# Reading an Antibody Interface on an HxlR-Family Regulator

The target was a transcriptional regulator of the HxlR family from Thermoactinomycetaceae, which may be shown here as a single domain. Proteins of this family bind DNA and control gene expression.

Target sequence: MNRCICPKFEAAIEVLAKKWTGLIIRVLMEKTCRFRDIREQIPQMSERMLAERLKELESNGILVRNVYPETPVRVEYELTDKGRSIEPILDEIQHWAERHL

The binder was an antibody Fv, a VH domain paired with a VL domain, numbered sequentially along each chain.

Starting binder: VH: EVQLQESGPSLVKPSQTLSLTCSVTGDSRPSNDASWIRKFPGNKLEYMGYIDAQGETYYHPSLKSRISITRDTSKNQYYLQLNSVTTEDTATYYCARNYLAYWGQGTSVTVSS VL: DIVLTQSPATLSVTPGDSVSLSCRASQSVFKYLHWYQQKSHESPRLLIKYASKSISGIPSRFSGSGSGTDFTLSINSVETEDFGMYFCQQDNAEPKTFGGGTKLEIK

A model of the two together, with the target as the first chain:
């Protein structure tokens, strides 16, 4: 009997199912944000955890970190087109939550 | 305000290479995706390909042997090269960032001897 | 390639009418279907993303629905500036493809 778990699905879950990841993506869907902006929307998340999640999302091509050479340096985070394509997935999660939670 | 502007020749002879430039202004984010789309006479749109934030390219299979999309992030420019053109490549060419809803004004290219 | 079939090819209406434009995909694109408007001598404009998600700056009279293979763009109370071409586009599978378009014209 064939296993139903596709390696690509497993890889996607390994990234998208981590604590805070869905919330971070949802915040960035609204606007480009600085680190502090994201922290303010998700106050239970530690700064260390946010930094770790942003690094992982960047390495997976889901967001980009934009550095502007200002004084002080301005750093912003923005979803890529790949990252924005997660929106329908999050909408279905929201729908399920409204029905069952 | 983000603006995209296509530039390049309006007339190209058959068998030559069509080269177009997309210049992006009002946005200094060099890592976003960029797409090339063309509109044939008769209003048919074809998504030609794109270059993603990581520099990887994806091309329409019918064009794969003769298309190249590249970028120069320092100039915030994207380039389309289409080799061995024929009269069937006559179209209006657009660059775009589809998820950000920004399209250039388009440039009309005629392939004729 | 995923073929998107738009119908009708031309839709003639009087300003104030409400209309629906259809896009049918040859195989499921889930919610990865987008709608664009293109007026004469203009570039395409994104109206609706992911089948039903609104776009900032687009009038609320535009709405989208559907998933899988059947999609609809609805325009409540068409205005004179709405006349032009409407295209659906899918990015569920490569190559990304467009529908053949629906021309919305004044009756």
């Amino acid at each position: 009997m064939n296993r139903c778990i596709c390696p690509k699905f497993e890889a996607a879950i390994e990234v998208l199912a981590k604590k805070w990841t869905g919330l971070i993506i949802r915040v960035l869907m609204e606007k480009t944000c600085r680190f502090r902006d994201i922290r303010e929307q998700i106050p239970q998340m530690s700064e260390r955890m946010l930094a770790e999640r942003l690094k992982e999302l960047e390495s997976n091509g889901i967001l980009v970190r934009n550095v502007y050479p200002e004084t002080p340096v301005r750093v912003e985070y923005e979803l890529t087109d790949k990252g924005r394509s997660i929106e329908p997935i999050l909408d279905e999660i929201q729908h399920w939550a409204e029905r069952h939670l | 305000e983000v603006q995209l502007q296509e530039s390049g020749p309006s007339l190209v002879k058959p068998s030559q290479t069509l080269s177009l430039t997309c210049s992006v202004t009002g946005d200094s984010r060099p890592s976003n995706d960029a797409s090339w789309i063309r509109k044939f006479p008769g209003n048919k749109l074809e998504y030609m390909g794109y270059i993603d934030a990581q520099g990887e390219t994806y091309y329409h299979p019918s064009l794969k042997s003769r298309i190249s999309i590249t970028r120069d992030t320092s100039k915030n420019q994207y380039y389309l090269q289409l080799n061995s053109v024929t009269t069937e490549d006559t179209a209006t060419y657009y660059c775009a960032r589809n998820y950000l809803a920004y399209w250039g004004q388009g440039t009309s290219v005629t392939v004729s001897s | 390639d995923i073929v998107l079939t738009q119908s009708p090819a031309t839709l003639s209406v009087t300003p104030g009418d409400s209309v629906s434009l259809s896009c049918r995909a040859s195989q499921s694109v889930f919610k990865y279907l987008h709608w664009y408007q293109q007026k004469s001598h203009e570039s395409p404009r994104l109206l609706i993303k992911y089948a039903s998600k609104s776009i900032s700056g687009i009038p609320s009279r535009f709405s989208g629905s559907g998933s899988g293979t059947d999609f609809t763009l609805s325009i409540n109370s068409v205005e004179t500036e709405d006349f032009g071409m409407y295209f659906c586009q899918q990015d569920n599978a490569e190559p990304k493809t467009f529908g053949g378009g629906t021309k919305l014209e004044i009756k």

The site centered on a target helix carrying D81, R84, S85, E87, P88 and D91, a surface rich in acidic residues. In the starting model, VH D33 and Y99 lay against D81, and Y99 also touched R84. On the VL side, Y32 and Y50 packed along the helix, while K49 and K53 formed salt bridges with its acids.

Every structure and outcome below was computed, not measured: a structure prediction model's scoring of the interface served to infer what each sequence change did. Each mutant was compared with the incumbent, the best design so far.

## 1. VH D33→T

With VH D33→T, the binder may well bind the target much less avidly, so the starting design remained the incumbent. D33, in CDR-H1, had packed on target D81 despite their matching negative charges. The swap removed that clash of charge, but the model could not place the mutant reliably, so its contacts don't explain the loss.

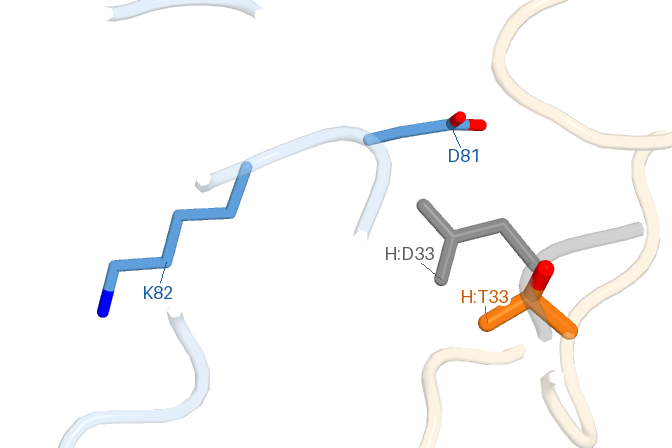
VH D33→T beside target residues D81 and K82, with the old side chain in gray, the new one in orange and the target in blue. These views use one predicted model apiece and draw its polar contacts as dashes; the text counts only contacts that most of the models share.

## 2. VH D33→S

The predicted consequence of VH D33→S for complex formation was a loss, plain rather than large, and the incumbent stayed. Serine is small, polar and uncharged, so it too relieved the like charge near target D81. Again no dependable placement emerged. Removing the repulsion was evidently not enough by itself, although the model did not show why.

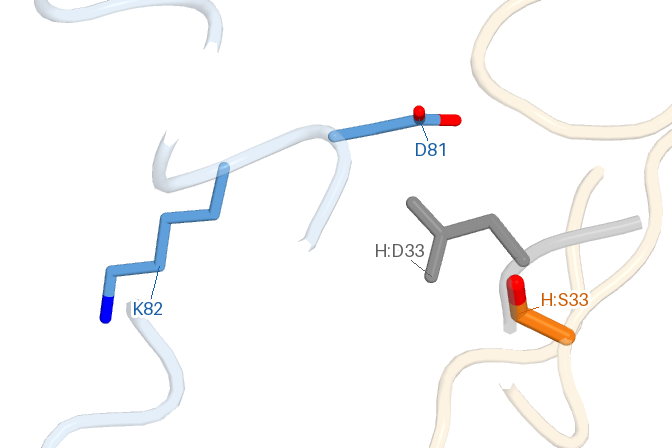
VH D33→S beside target residues D81 and K82.

## 3. VH Y99→F

Versus the incumbent, the VH Y99→F mutant is probably an equally good binder, and it was not carried forward. Y99, in CDR-H3, had packed on target D81 and R84. F99 kept the packing on D81 and added a hydrogen bond to it from its own backbone, but no longer packed on R84. The tyrosine hydroxyl therefore seemed dispensable here.

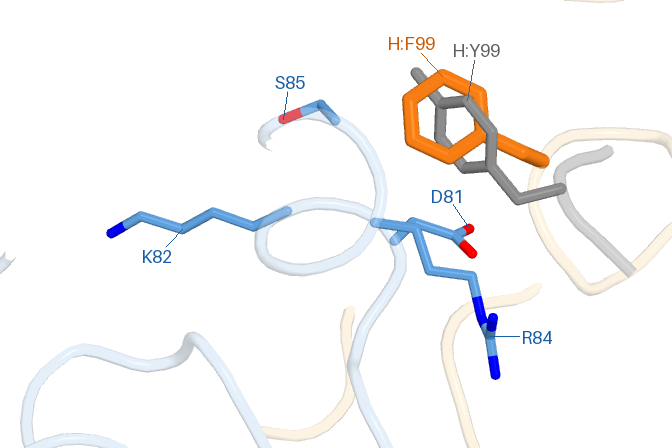
VH Y99→F among target residues D81, K82, R84 and S85.

## 4. VH Y99→H

VH Y99→H likely leaves complex formation unaffected, and the incumbent was retained. H99 packed on target D81 and R84, just as Y99 had. Histidine is smaller and more polar than tyrosine but still has a flat aromatic ring, which may be why the contacts survived.

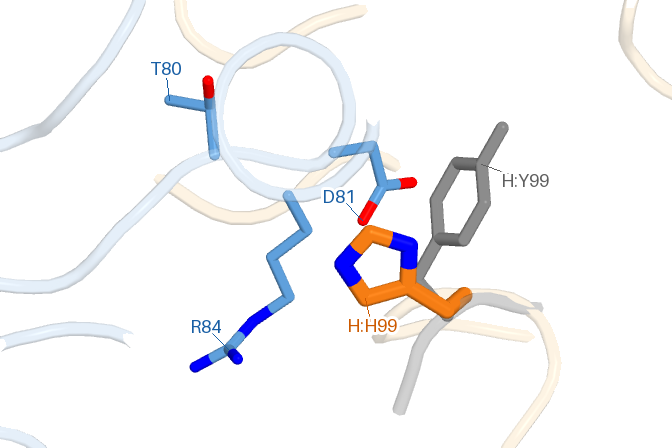
VH Y99→H among target residues T80, D81 and R84.

## 5. VL Y50→D

With VL Y50→D, the binder may well bind the target far less avidly, and the swap was dropped. Y50, in CDR-L2, had packed on target S85, E87 and P88, and its side chain had hydrogen-bonded to the backbone of R84. The mutant had no trustworthy pose. A likely reason is that aspartate gave up the ring and set a negative charge near the acidic E87.

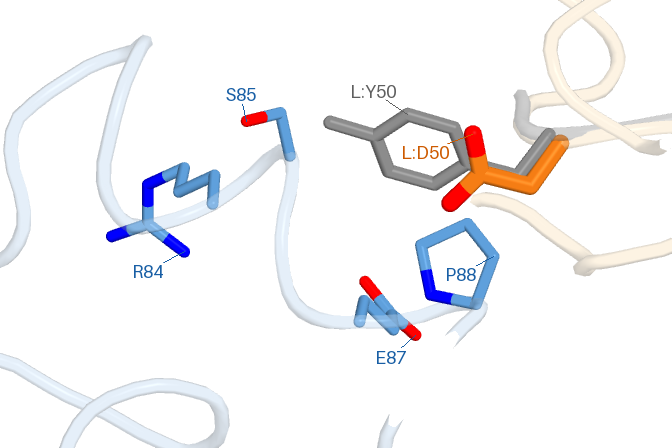
VL Y50→D among target residues R84, S85, E87 and P88.

## 6. VL Y32→K

VL Y32→K was predicted to have a large cost for complex formation, and the incumbent stood. Y32, in CDR-L1, had packed on target S85 and P88 while its side chain hydrogen-bonded to the backbone of S85. No confident arrangement was found for K32. Lysine is long and charged, and presumably a poor substitute for an aromatic ring against proline.

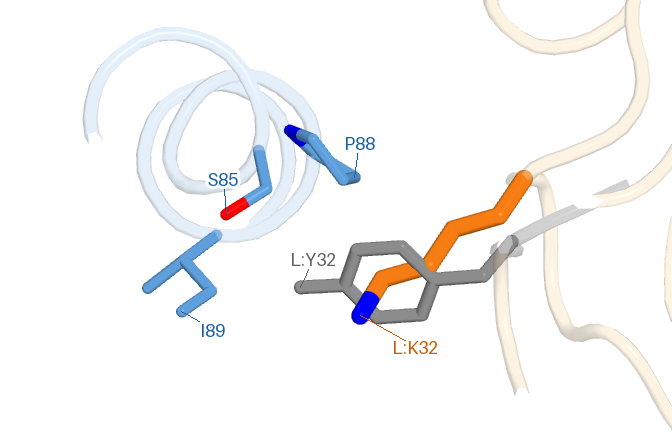
VL Y32→K beside target residues S85, P88 and I89.

## 7. VL Y32→L

Versus the incumbent, the VL Y32→L mutant is probably a much weaker binder, and it was set aside. Leucine is hydrophobic, yet it has neither the ring nor the hydroxyl that let Y32 both pack on target S85 and P88 and hydrogen-bond to the S85 backbone. The model again failed to settle on a pose, so this reading remains an inference.

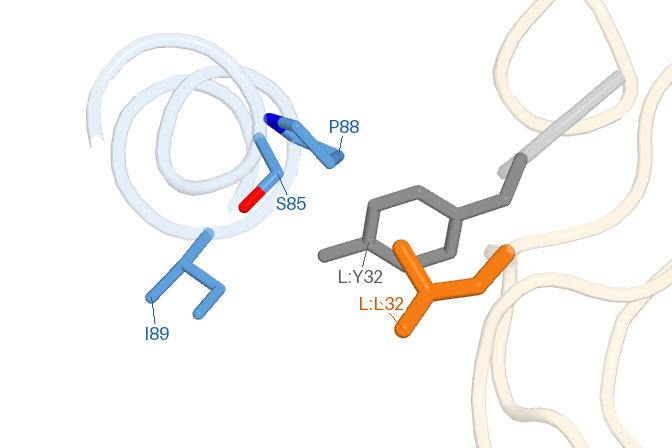
VL Y32→L beside target residues S85, P88 and I89.

## 8. VH S31→N

VH S31→N likely favors complex formation, and this mutant became the new incumbent. S31, in CDR-H1, had only grazed target V64 and N66, and N31 did little more, adding a light touch on R65. The clearer changes were in its neighbors: the side chains of N32 and D33 now hydrogen-bonded to the backbones of L79 and D81, and the backbone of Y99 bonded to D81. Asparagine may have helped the loop settle, but its own contacts don't show how.

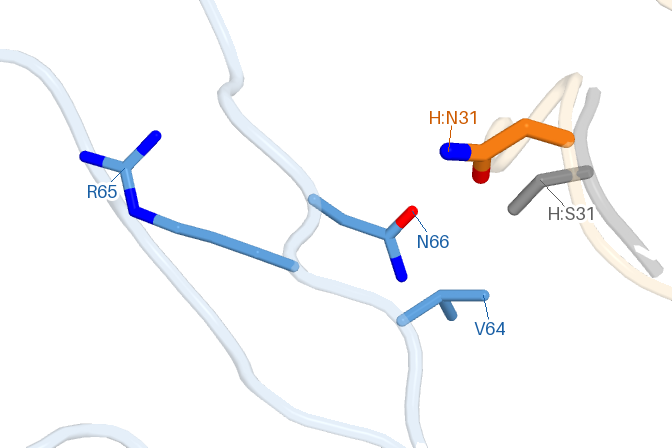
VH S31→N beside target residues V64, R65 and N66.

## 9. VL Y32→L

With VL Y32→L, now made alongside VH N31, the binder may well bind the target far less avidly, so the incumbent held. Y32 had still been packing on target S85 and P88 and bonding to the S85 backbone. Once more the mutant yielded no reliable pose. The improved VH did not offset the swap, consistent with a need for tyrosine's ring, its hydroxyl or both.

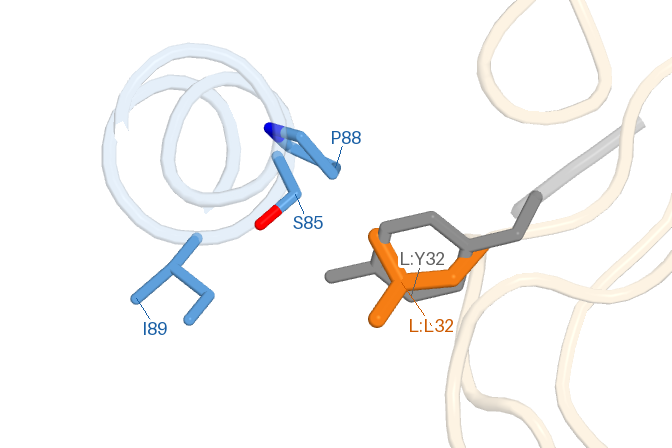
VL Y32→L, in the VH N31 background, beside target residues S85, P88 and I89.

## 10. VH D33→S

For VH D33→S, repeated in the new background, the predicted consequence was again a plain loss, and the incumbent stayed. This time the pose could be read. S33 hydrogen-bonded to target D81 and eased the like charge, but D33's bond to the D81 backbone was gone. So were the bonds from N32 to the L79 backbone, from the Y99 backbone to D81, and from VL Y50 to the S85 backbone. The one new bond probably did not make up for that wider network.

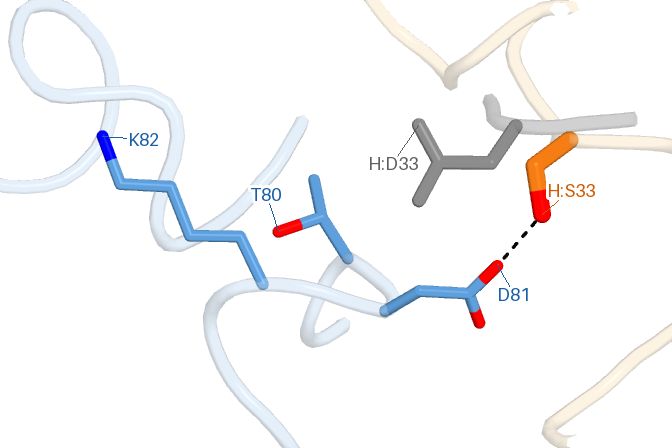
VH D33→S, in the VH N31 background, beside target residues T80, D81 and K82.

## 11. VH Y99→D

Versus the incumbent, the VH Y99→D mutant is probably a far weaker binder, and it was rejected. Y99 had packed on target D81 and R84, with a backbone hydrogen bond to D81. D99 had no confident pose. Aspartate would bring a second negative charge up to D81, and repulsion is the likeliest reason for the loss.

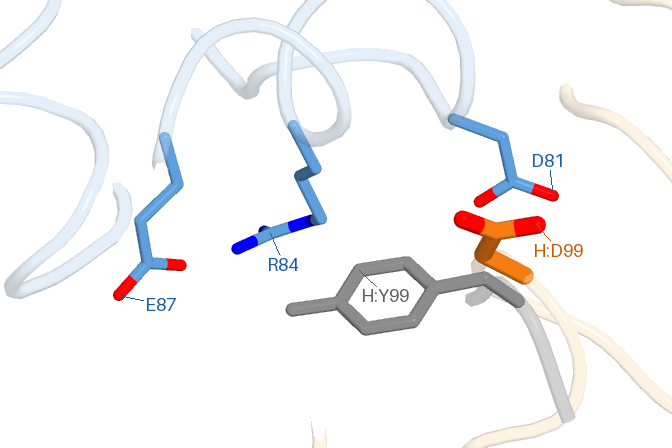
VH Y99→D among target residues D81, R84 and E87.

## 12. VH Y99→M

VH Y99→M likely favors complex formation, and the mutant became the incumbent, now carrying N31 and M99 in VH. M99 kept everything Y99 had: the packing on target D81 and R84 and the backbone bond to D81. The only recorded gain was next door, where N98 now packed on R84. Methionine's uncharged, flexible side chain may suit this spot, though the contacts explain the improvement only in part.

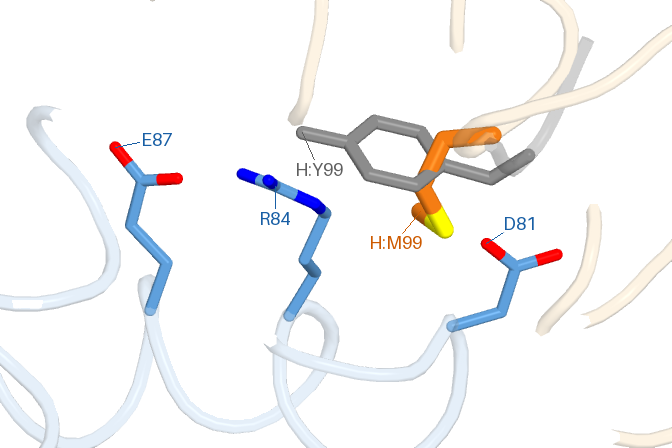
VH Y99→M among target residues D81, R84 and E87.

## 13. VH N32→M

With VH N32→M, the binder may well bind the target less avidly, and the incumbent was kept. N32 had packed on target V64 and T80 and hydrogen-bonded to E78 and to the L79 backbone. M32 packed on V64 and E78 but, being nonpolar, could not replace those side-chain bonds. R29 gained a salt bridge with E78, which apparently did not compensate, and N98 lost its packing on R84.

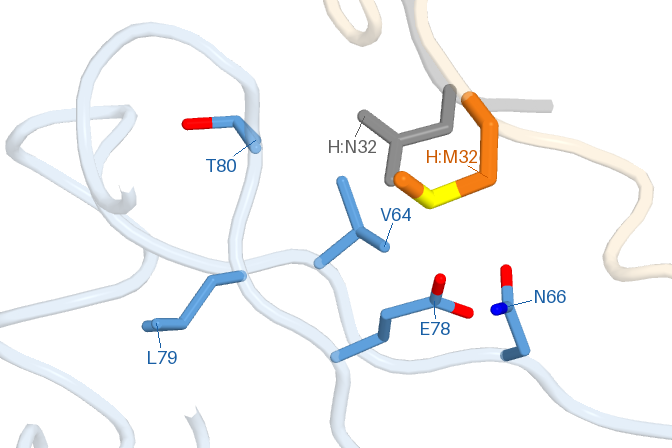
VH N32→M among target residues V64, N66, E78, L79 and T80.

## 14. VL Y50→F

The predicted consequence of VL Y50→F for complex formation was a gain, and the mutant became the incumbent. Y50 had packed on target E87 and P88 and bonded to the R84 backbone. F50 gave up that bond but packed on S85 as well as E87 and P88. At this position, ring packing probably mattered more than the hydroxyl.

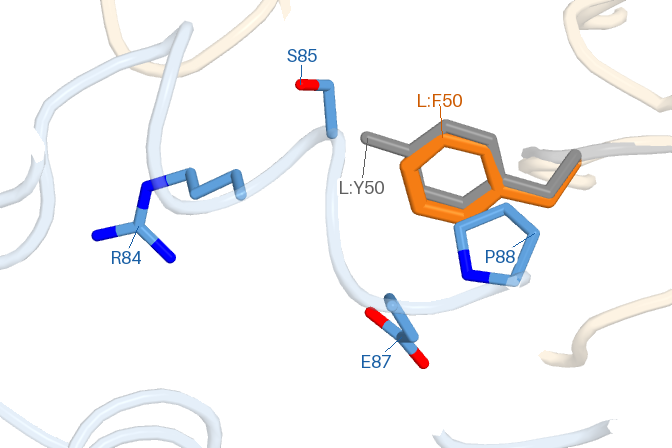
VL Y50→F among target residues R84, S85, E87 and P88.

## 15. VH N98→Q

Versus the incumbent, the VH N98→Q mutant is probably an equally good binder, so it was not adopted. N98, in CDR-H3, had packed on target R84 and hydrogen-bonded to it. The longer Q98 kept only the packing, and the N31 backbone lost its bond to N66. Neither loss seemed to matter much to the prediction.

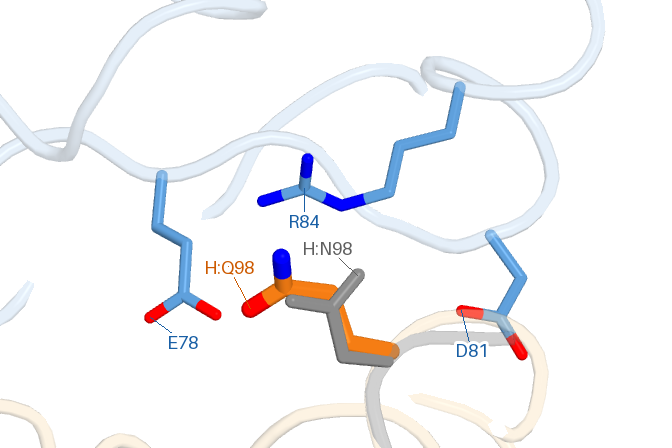
VH N98→Q among target residues E78, D81 and R84.

## The final design

The overall best was the incumbent from the fourteenth comparison, which combined S31→N and Y99→M in VH with Y50→F in VL. It was predicted to be a far better binder than the starting design, with moderate confidence in its modelled interface.

Final binder: VH: EVQLQESGPSLVKPSQTLSLTCSVTGDSRPNNDASWIRKFPGNKLEYMGYIDAQGETYYHPSLKSRISITRDTSKNQYYLQLNSVTTEDTATYYCARNMLAYWGQGTSVTVSS VL: DIVLTQSPATLSVTPGDSVSLSCRASQSVFKYLHWYQQKSHESPRLLIKFASKSISGIPSRFSGSGSGTDFTLSINSVETEDFGMYFCQQDNAEPKTFGGGTKLEIK

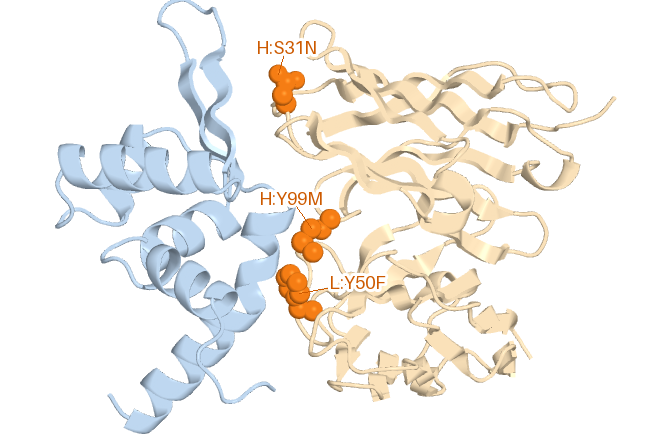
The whole final complex, with the target in pale blue, the binder in pale orange and the side chains that differ from the start as orange spheres.

## What this target wants from a binder

The predictions favored a binder that follows the target helix from D81 to D91 and respects its charges. In VL, position 32 called for tyrosine over lysine or leucine, facing S85 and P88; whether the ring or the hydroxyl counts for more was not separated. Position 50 favored an aromatic, phenylalanine above tyrosine, and aspartate there, close to E87, is best avoided. K49 and K53 were never varied, but their modelled salt bridges with E87 and D91 suit an acidic surface.

In VH, position 99 tolerated phenylalanine and histidine, did best with methionine and fared badly with aspartate, so an uncharged side chain that packs on D81 and R84 looks safest. D33 is the instructive exception: despite sitting near D81, it outdid both serine and threonine, perhaps through its bond to the D81 backbone. Like charge is a warning, then, and not a verdict. N32 favored a polar side chain that can bond with E78 and L79, and asparagine at 31 was preferred to serine for reasons the contacts leave partly open. At 98, asparagine and glutamine appeared interchangeable.